What the predictions favor in a nanobody against an HxlR-type protein

The target is a bacterial HTH hxlR-type domain-containing protein.

Target sequence: MGKVGTFGYIFMKDKEKKFSRTEAPHKSAQMVEAIYGCKWSLTVYQLLARGINRPGEMVRSVEGLTTKVLNQCLKRNIEFGILERVSYNEVPPRVEYKVTVFGEKFMEILDELEKLQRAIEKQI

Starting nanobody, numbered sequentially along the chain: DVQLQASGGGSVQAGGSLRLSCVASQNLLEFLFTGWYRQVPGSQRERVALIFGNYTTAAGSVEGRFTISRDNAKNSIYLQMNNLKPEDSAVYYCRASGFGAYWGQGTQVTVSS

Every structure and outcome here was computed, and no affinity was measured.

Trial 1. Swapping the binder's Leu50 to Ile in CDR2 scored above the starting design and was kept. Both side chains packed against the target's Glu104, but new contacts appeared elsewhere: binder Thr57 hydrogen-bonded to Glu104, Ser97 hydrogen-bonded to target Asp111, and Arg95 met target Glu108. The branching of isoleucine may have subtly reseated the binder.

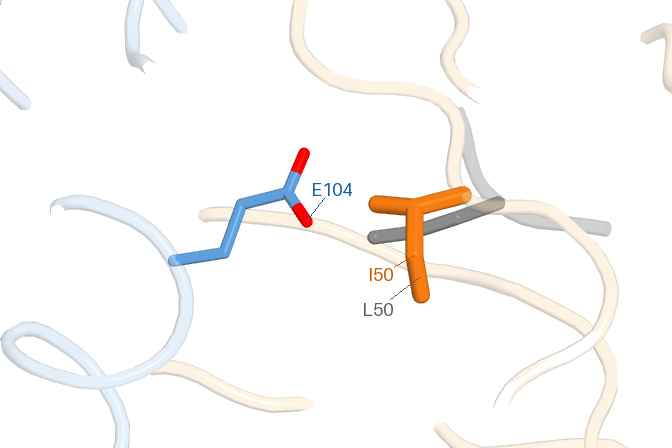
Leu50 to Ile beside Glu104, with the old side chain gray, the new one orange and target residues blue. Throughout, dashed lines are the polar contacts of just the one model drawn; some don't hold up in repeat predictions, and the text doesn't count them.

Trial 2. Phe99 to Arg and Gly100 to Pro, both in CDR3, scored far below the best design so far. Both original backbones had hydrogen-bonded to target Asp111, and the variant could not be placed reliably. Proline has no amide hydrogen to donate, and arginine replaced a greasy ring with a charge, so either could have been responsible.

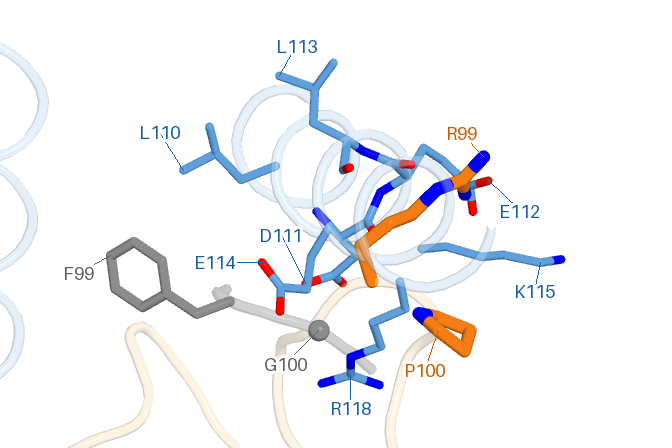
Phe99 to Arg and Gly100 to Pro, overlaid on the earlier pose near target Asp111, Glu114 and Arg118.

Trial 3. Tyr55 to Gln in CDR2, with Gly98 to Asn in CDR3, was expected to help, and both swaps were carried forward. Gln55 gave up tyrosine's hydrogen bonds to target Tyr88 and Glu96, stayed against Lys98, and bonded to the backbone of Val99. Binder Asn98 only grazed target Gln46, and backbone bonds from positions 98 and 99 to Asp111 disappeared. However, binder Phe52 reached target Tyr45 and Phe99 reached target Leu42. Better hydrophobic packing may have outweighed the lost bonds, though neither swap was tested alone.

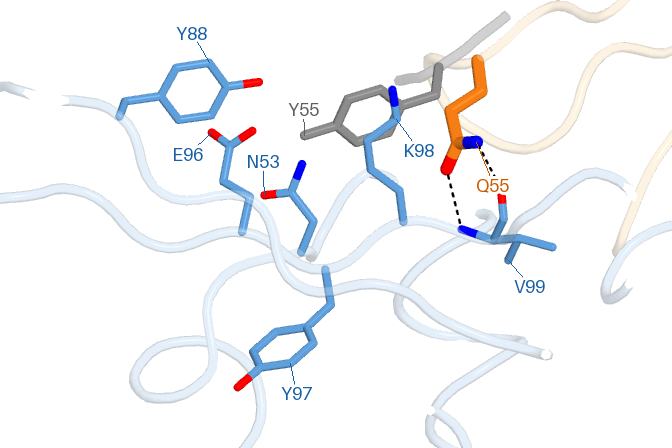
Tyr55 to Gln near target Tyr88, Glu96, Lys98 and Val99.

Trial 4. Phe52 to Trp in CDR2 and Asn98 to Asp together scored below the best design so far. Tryptophan kept phenylalanine's contacts with target Tyr45, Leu48, Ala49 and Val99 and added Met107, but binder Leu32 lost its own contact with Met107. The larger ring may have crowded its neighbor. Asp98 remained peripheral, although it added negative charge facing an acidic surface.

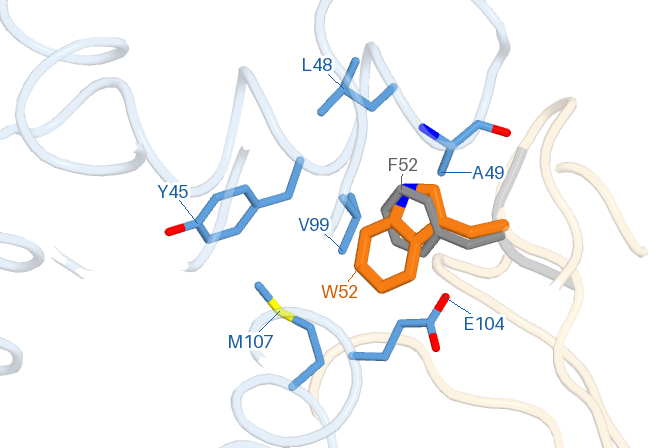
Phe52 to Trp among target Tyr45, Leu48, Ala49, Val99 and Met107.

Trial 5. Thr57 to His in CDR2 scored about level with the best design so far and was not kept. Histidine traded a hydrogen bond with target Glu104 for packing against Val101, while binder Phe52 slipped off Tyr45. The gains and losses apparently balanced.

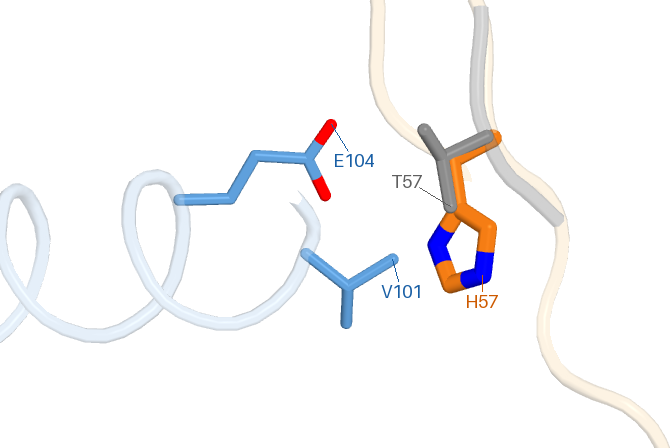
Thr57 to His beside target Val101 and Glu104.

Trial 6. Ala101 to His in CDR3 was expected to hurt badly. The alanine had rested against target Asp111, and with histidine no dependable complex emerged. There was probably too little room for a ring.

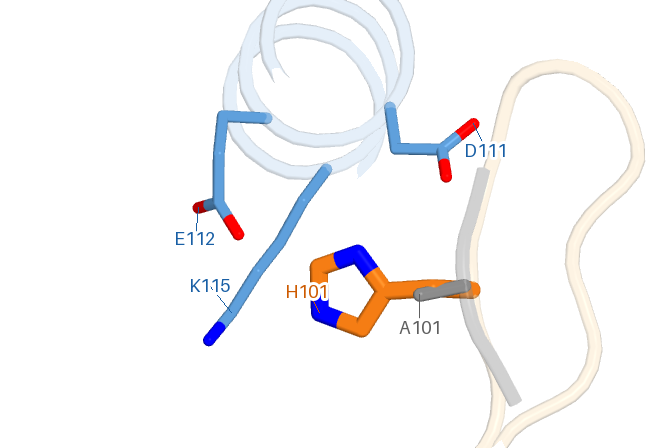
Ala101 to His near target Asp111, Glu112 and Lys115.

Trial 7. Ser97 to Asn and Phe99 to Tyr, both in CDR3, scored below the best design so far. Asn97 still hydrogen-bonded to target Asp111, and the Tyr99 backbone did too. Its ring, however, left target Leu42, Gln46 and Leu110 for Glu114, Lys115 and Arg118, and binder Leu32 and Phe52 both lost Tyr45. The added hydroxyl may have favored polar surroundings at the expense of hydrophobic packing.

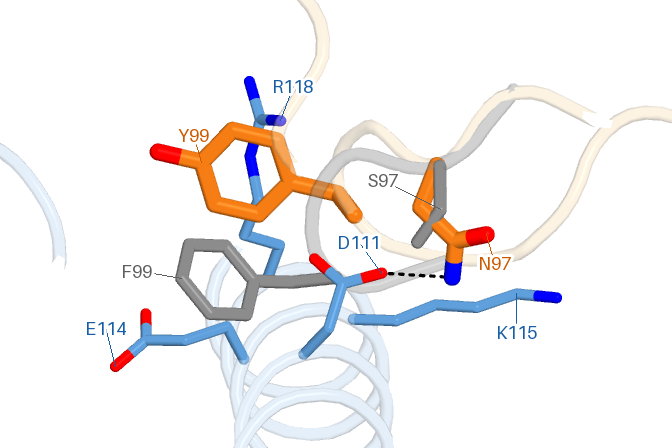
Ser97 to Asn and Phe99 to Tyr near target Asp111, Glu114, Lys115 and Arg118, with the old binder overlaid on the new pose.

Trial 8. Ser97 to Tyr scored far below the best design so far. Serine had offered a compact hydrogen bond to target Asp111, whereas the tyrosine variant found no convincing placement. A hydroxyl at the end of a large ring was presumably no substitute.

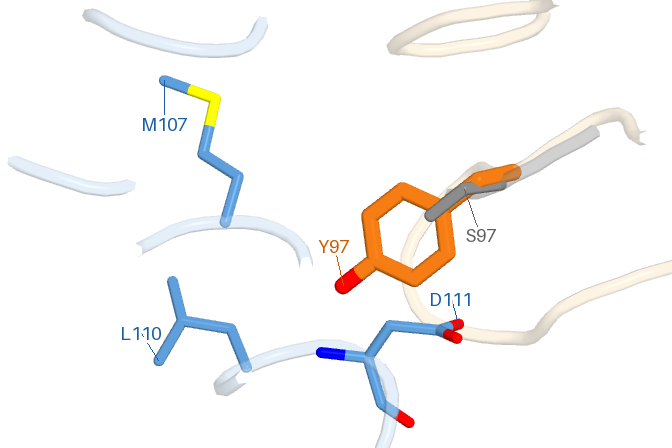
Ser97 to Tyr near target Met107, Leu110 and Asp111.

Trial 9. Ser97 to Asn, this time alone, was expected to hurt severely. The model could not settle on a complex, suggesting that even modest growth disturbed serine's fit against target Asp111. The same swap had cost less alongside Tyr99, perhaps because that variant sat differently on the target.

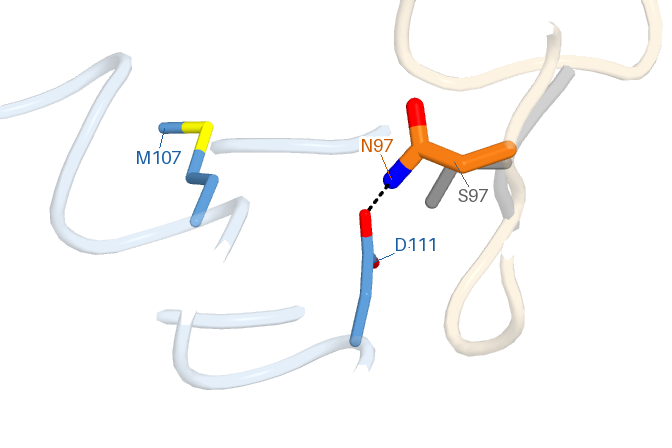
Ser97 to Asn beside target Met107 and Asp111.

Trial 10. Phe52 to Tyr with Asn54 to Arg, both in CDR2, scored far below the best design so far. Phe52 had nestled among target Tyr45, Leu48, Ala49 and Val99, while Asn54 only brushed Gly51. Burying a hydroxyl there could have been costly, but with two swaps and no reliable structure, the cause stayed open.

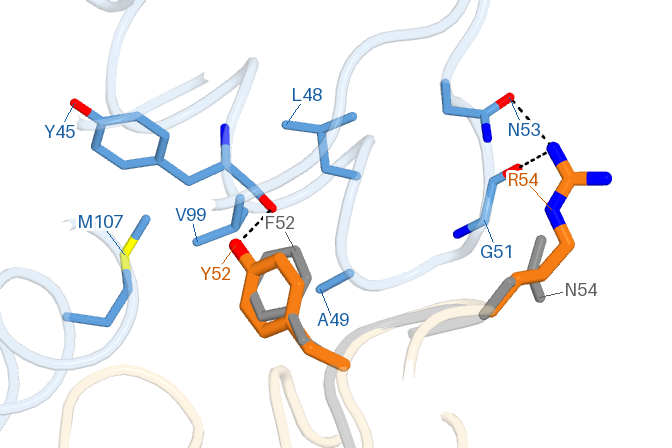
Phe52 to Tyr and Asn54 to Arg near target Tyr45, Leu48, Ala49, Gly51 and Val99.

Trial 11. Leu29 to Asp in CDR1 and Arg95 to Phe in CDR3 were together expected to hurt greatly. No trustworthy binding mode remained. Leu29 had scarcely reached target Arg50, but Arg95 had formed salt bridges with target Glu108 and Asp111, making the loss of its charge the likelier cause.

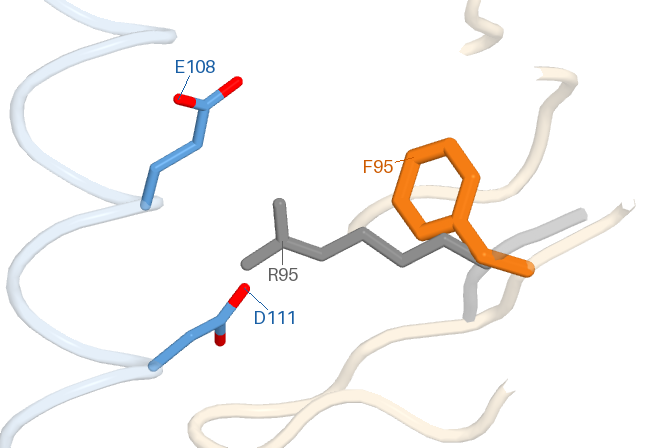
Arg95 to Phe beside target Glu108 and Asp111.

Trial 12. Leu32 to Phe in CDR1 scored far below the best design so far. Leucine had fitted against target Tyr45, Gln46 and Met107, but phenylalanine lay on Ala49 and Arg50 instead. Binder Phe52 also lost Tyr45, and a new backbone bond from binder Gly53 to Ala49 did not compensate. The ring seemed too large for leucine's niche.

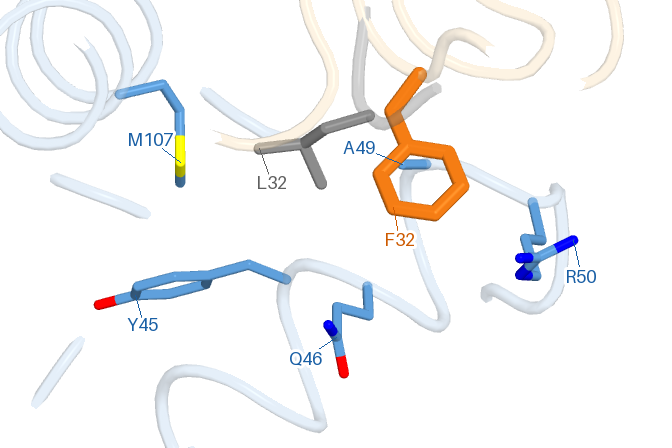
Leu32 to Phe among target Tyr45, Gln46, Ala49, Arg50 and Met107.

Trial 13. Gly53 to Tyr in CDR2, with Ala101 to Asn, was expected to hurt badly. Both originals were small, Gly53 skimming target Leu48 and Ala49, and Ala101 touching Asp111. The variant's position was too uncertain to interpret. Crowding at 101 would agree with the histidine result, though tyrosine may have contributed.

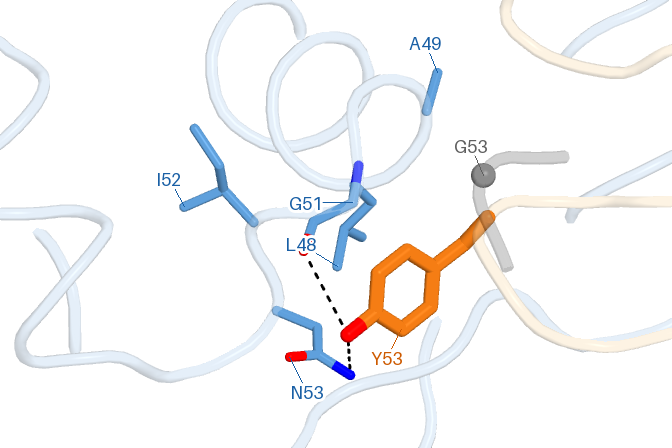
Gly53 to Tyr near target Leu48, Ala49 and Gly51.

Trial 14. Phe52 to Ile and Gly100 to Asn scored below the best design so far. Isoleucine held on to target Val99 and touched Glu104, but lost Tyr45, Leu48 and Ala49. Asn100 preserved the backbone bond to target Asp111 and added contact with Glu114. An underfilled patch around position 52 was the more plausible explanation.

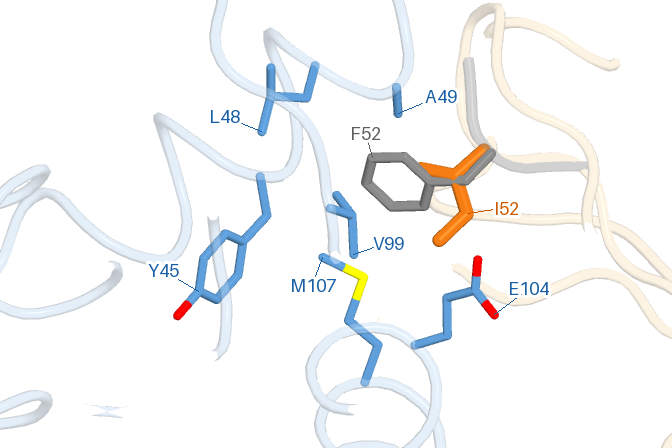
Phe52 to Ile among target Tyr45, Leu48, Ala49, Val99 and Glu104.

Trial 15. Phe33 to Tyr in CDR1 and Thr57 to Arg scored above the best design so far, and both were kept. Tyr33 retained its packing on target Met107 and added a hydrogen bond to Asp111. Arg57 replaced threonine's hydrogen bond to target Glu104 with a salt bridge, packed on Val101 and bonded to the Val99 backbone. Binder Phe52 gained Met107, while Arg95 lost its bridge to Glu108. Both swaps supplied donors suited to an acidic helix, and their separate contributions were unknown.

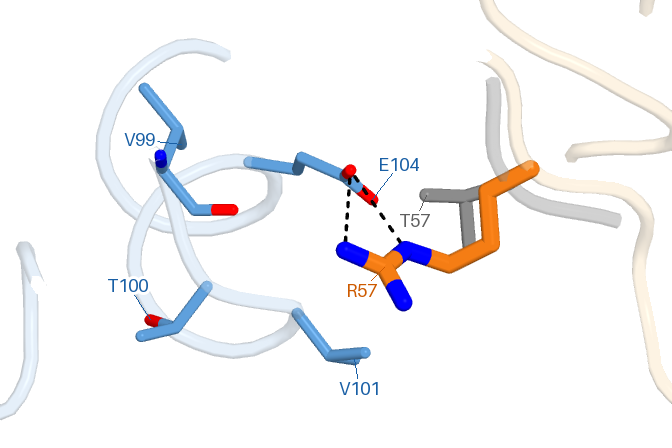
Thr57 to Arg beside target Val99, Val101 and Glu104.

Trial 16. Tyr33 to Asp with Gly100 to Leu was expected to hurt severely. Both original residues had hydrogen-bonded to target Asp111, and the variant had no credible placement. Aspartate probably repelled Asp111 while forfeiting the packing on Met107, and leucine may have strained the loop.

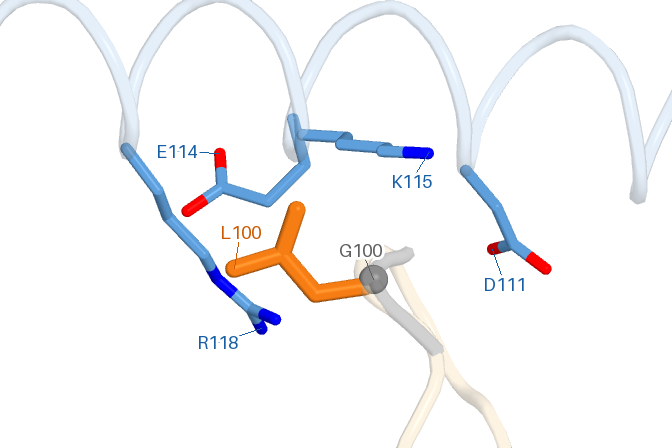
Gly100 to Leu, overlaid on the earlier pose near target Asp111, Glu114, Lys115 and Arg118.

Trial 17. Ser97 to Trp scored far below the best design so far. Serine's bond to target Asp111 gave way to a complex that could not be modelled with confidence. Like tyrosine and asparagine, tryptophan was probably too large here.

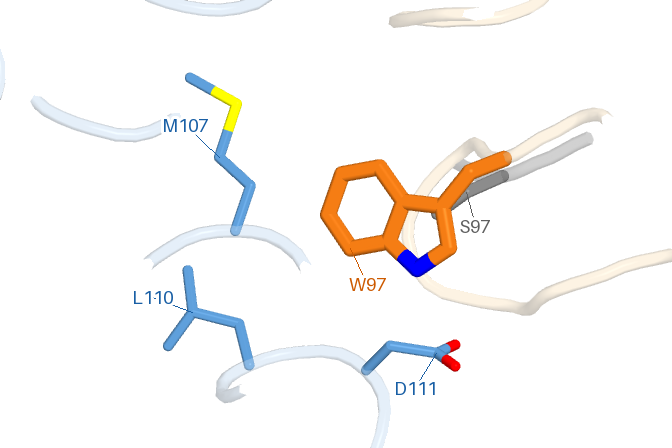
Ser97 to Trp near target Met107, Leu110 and Asp111.

Trial 18. Leu29 to Ser and Ile50 to Leu together made little predicted difference and were not kept. Binder position 29 still only brushed target Arg50, and position 50 still packed on Glu104. Isoleucine's earlier advantage may have depended on context, or the serine may have offset its loss.

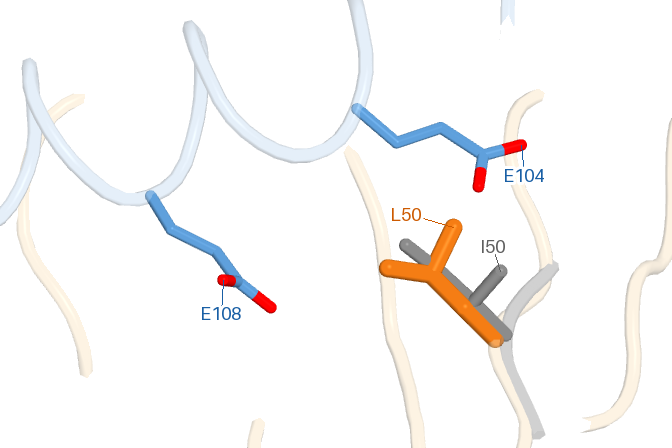
Ile50 to Leu near target Glu104 and Glu108.

The best design overall came from trial 15 and carried Tyr33, Ile50, Gln55, Arg57 and Asn98. It scored far above the start, with a moderately confident predicted interface.

Final sequence: DVQLQASGGGSVQAGGSLRLSCVASQNLLEFLYTGWYRQVPGSQRERVAIIFGNQTRAAGSVEGRFTISRDNAKNSIYLQMNNLKPEDSAVYYCRASNFGAYWGQGTQVTVSS

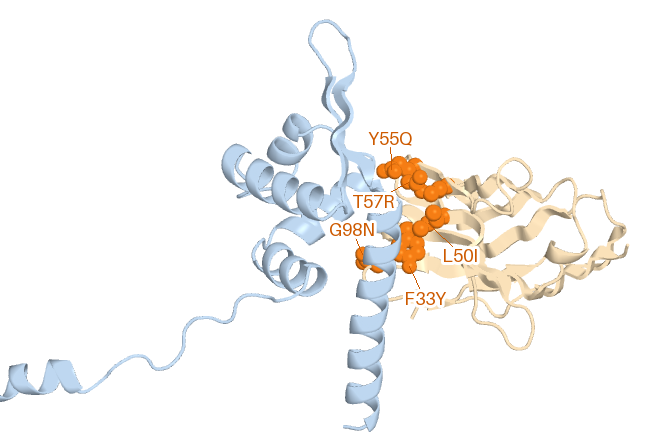
The final complex, with the target pale blue, the binder pale orange and the changed side chains as orange spheres.

Against this target, the predictions favored closely fitted hydrophobic side chains on the patch around its Leu42, Tyr45, Leu48, Val99, Met107 and Leu110. The binder supplied Leu32, Phe52 and Phe99, and every variant that altered one of them scored lower, although most carried a second swap.

They also favored positive charges and hydrogen-bond donors facing the target's Glu104, Glu108 and Asp111. Binder Arg47, Arg57 and Arg95 made the salt bridges, supported by hydrogen bonds from Tyr33, Tyr37, Ser97 and the Gly100 backbone. Binder Gln55 and Arg57 also engaged the backbone of target Val99, while position 50 suited an aliphatic side chain.

The clearest things to avoid were added bulk at binder positions 32, 97 and 101. Less certainly, the predictions argued against acidic residues facing the acidic helix, proline at 100 and the loss of Arg95.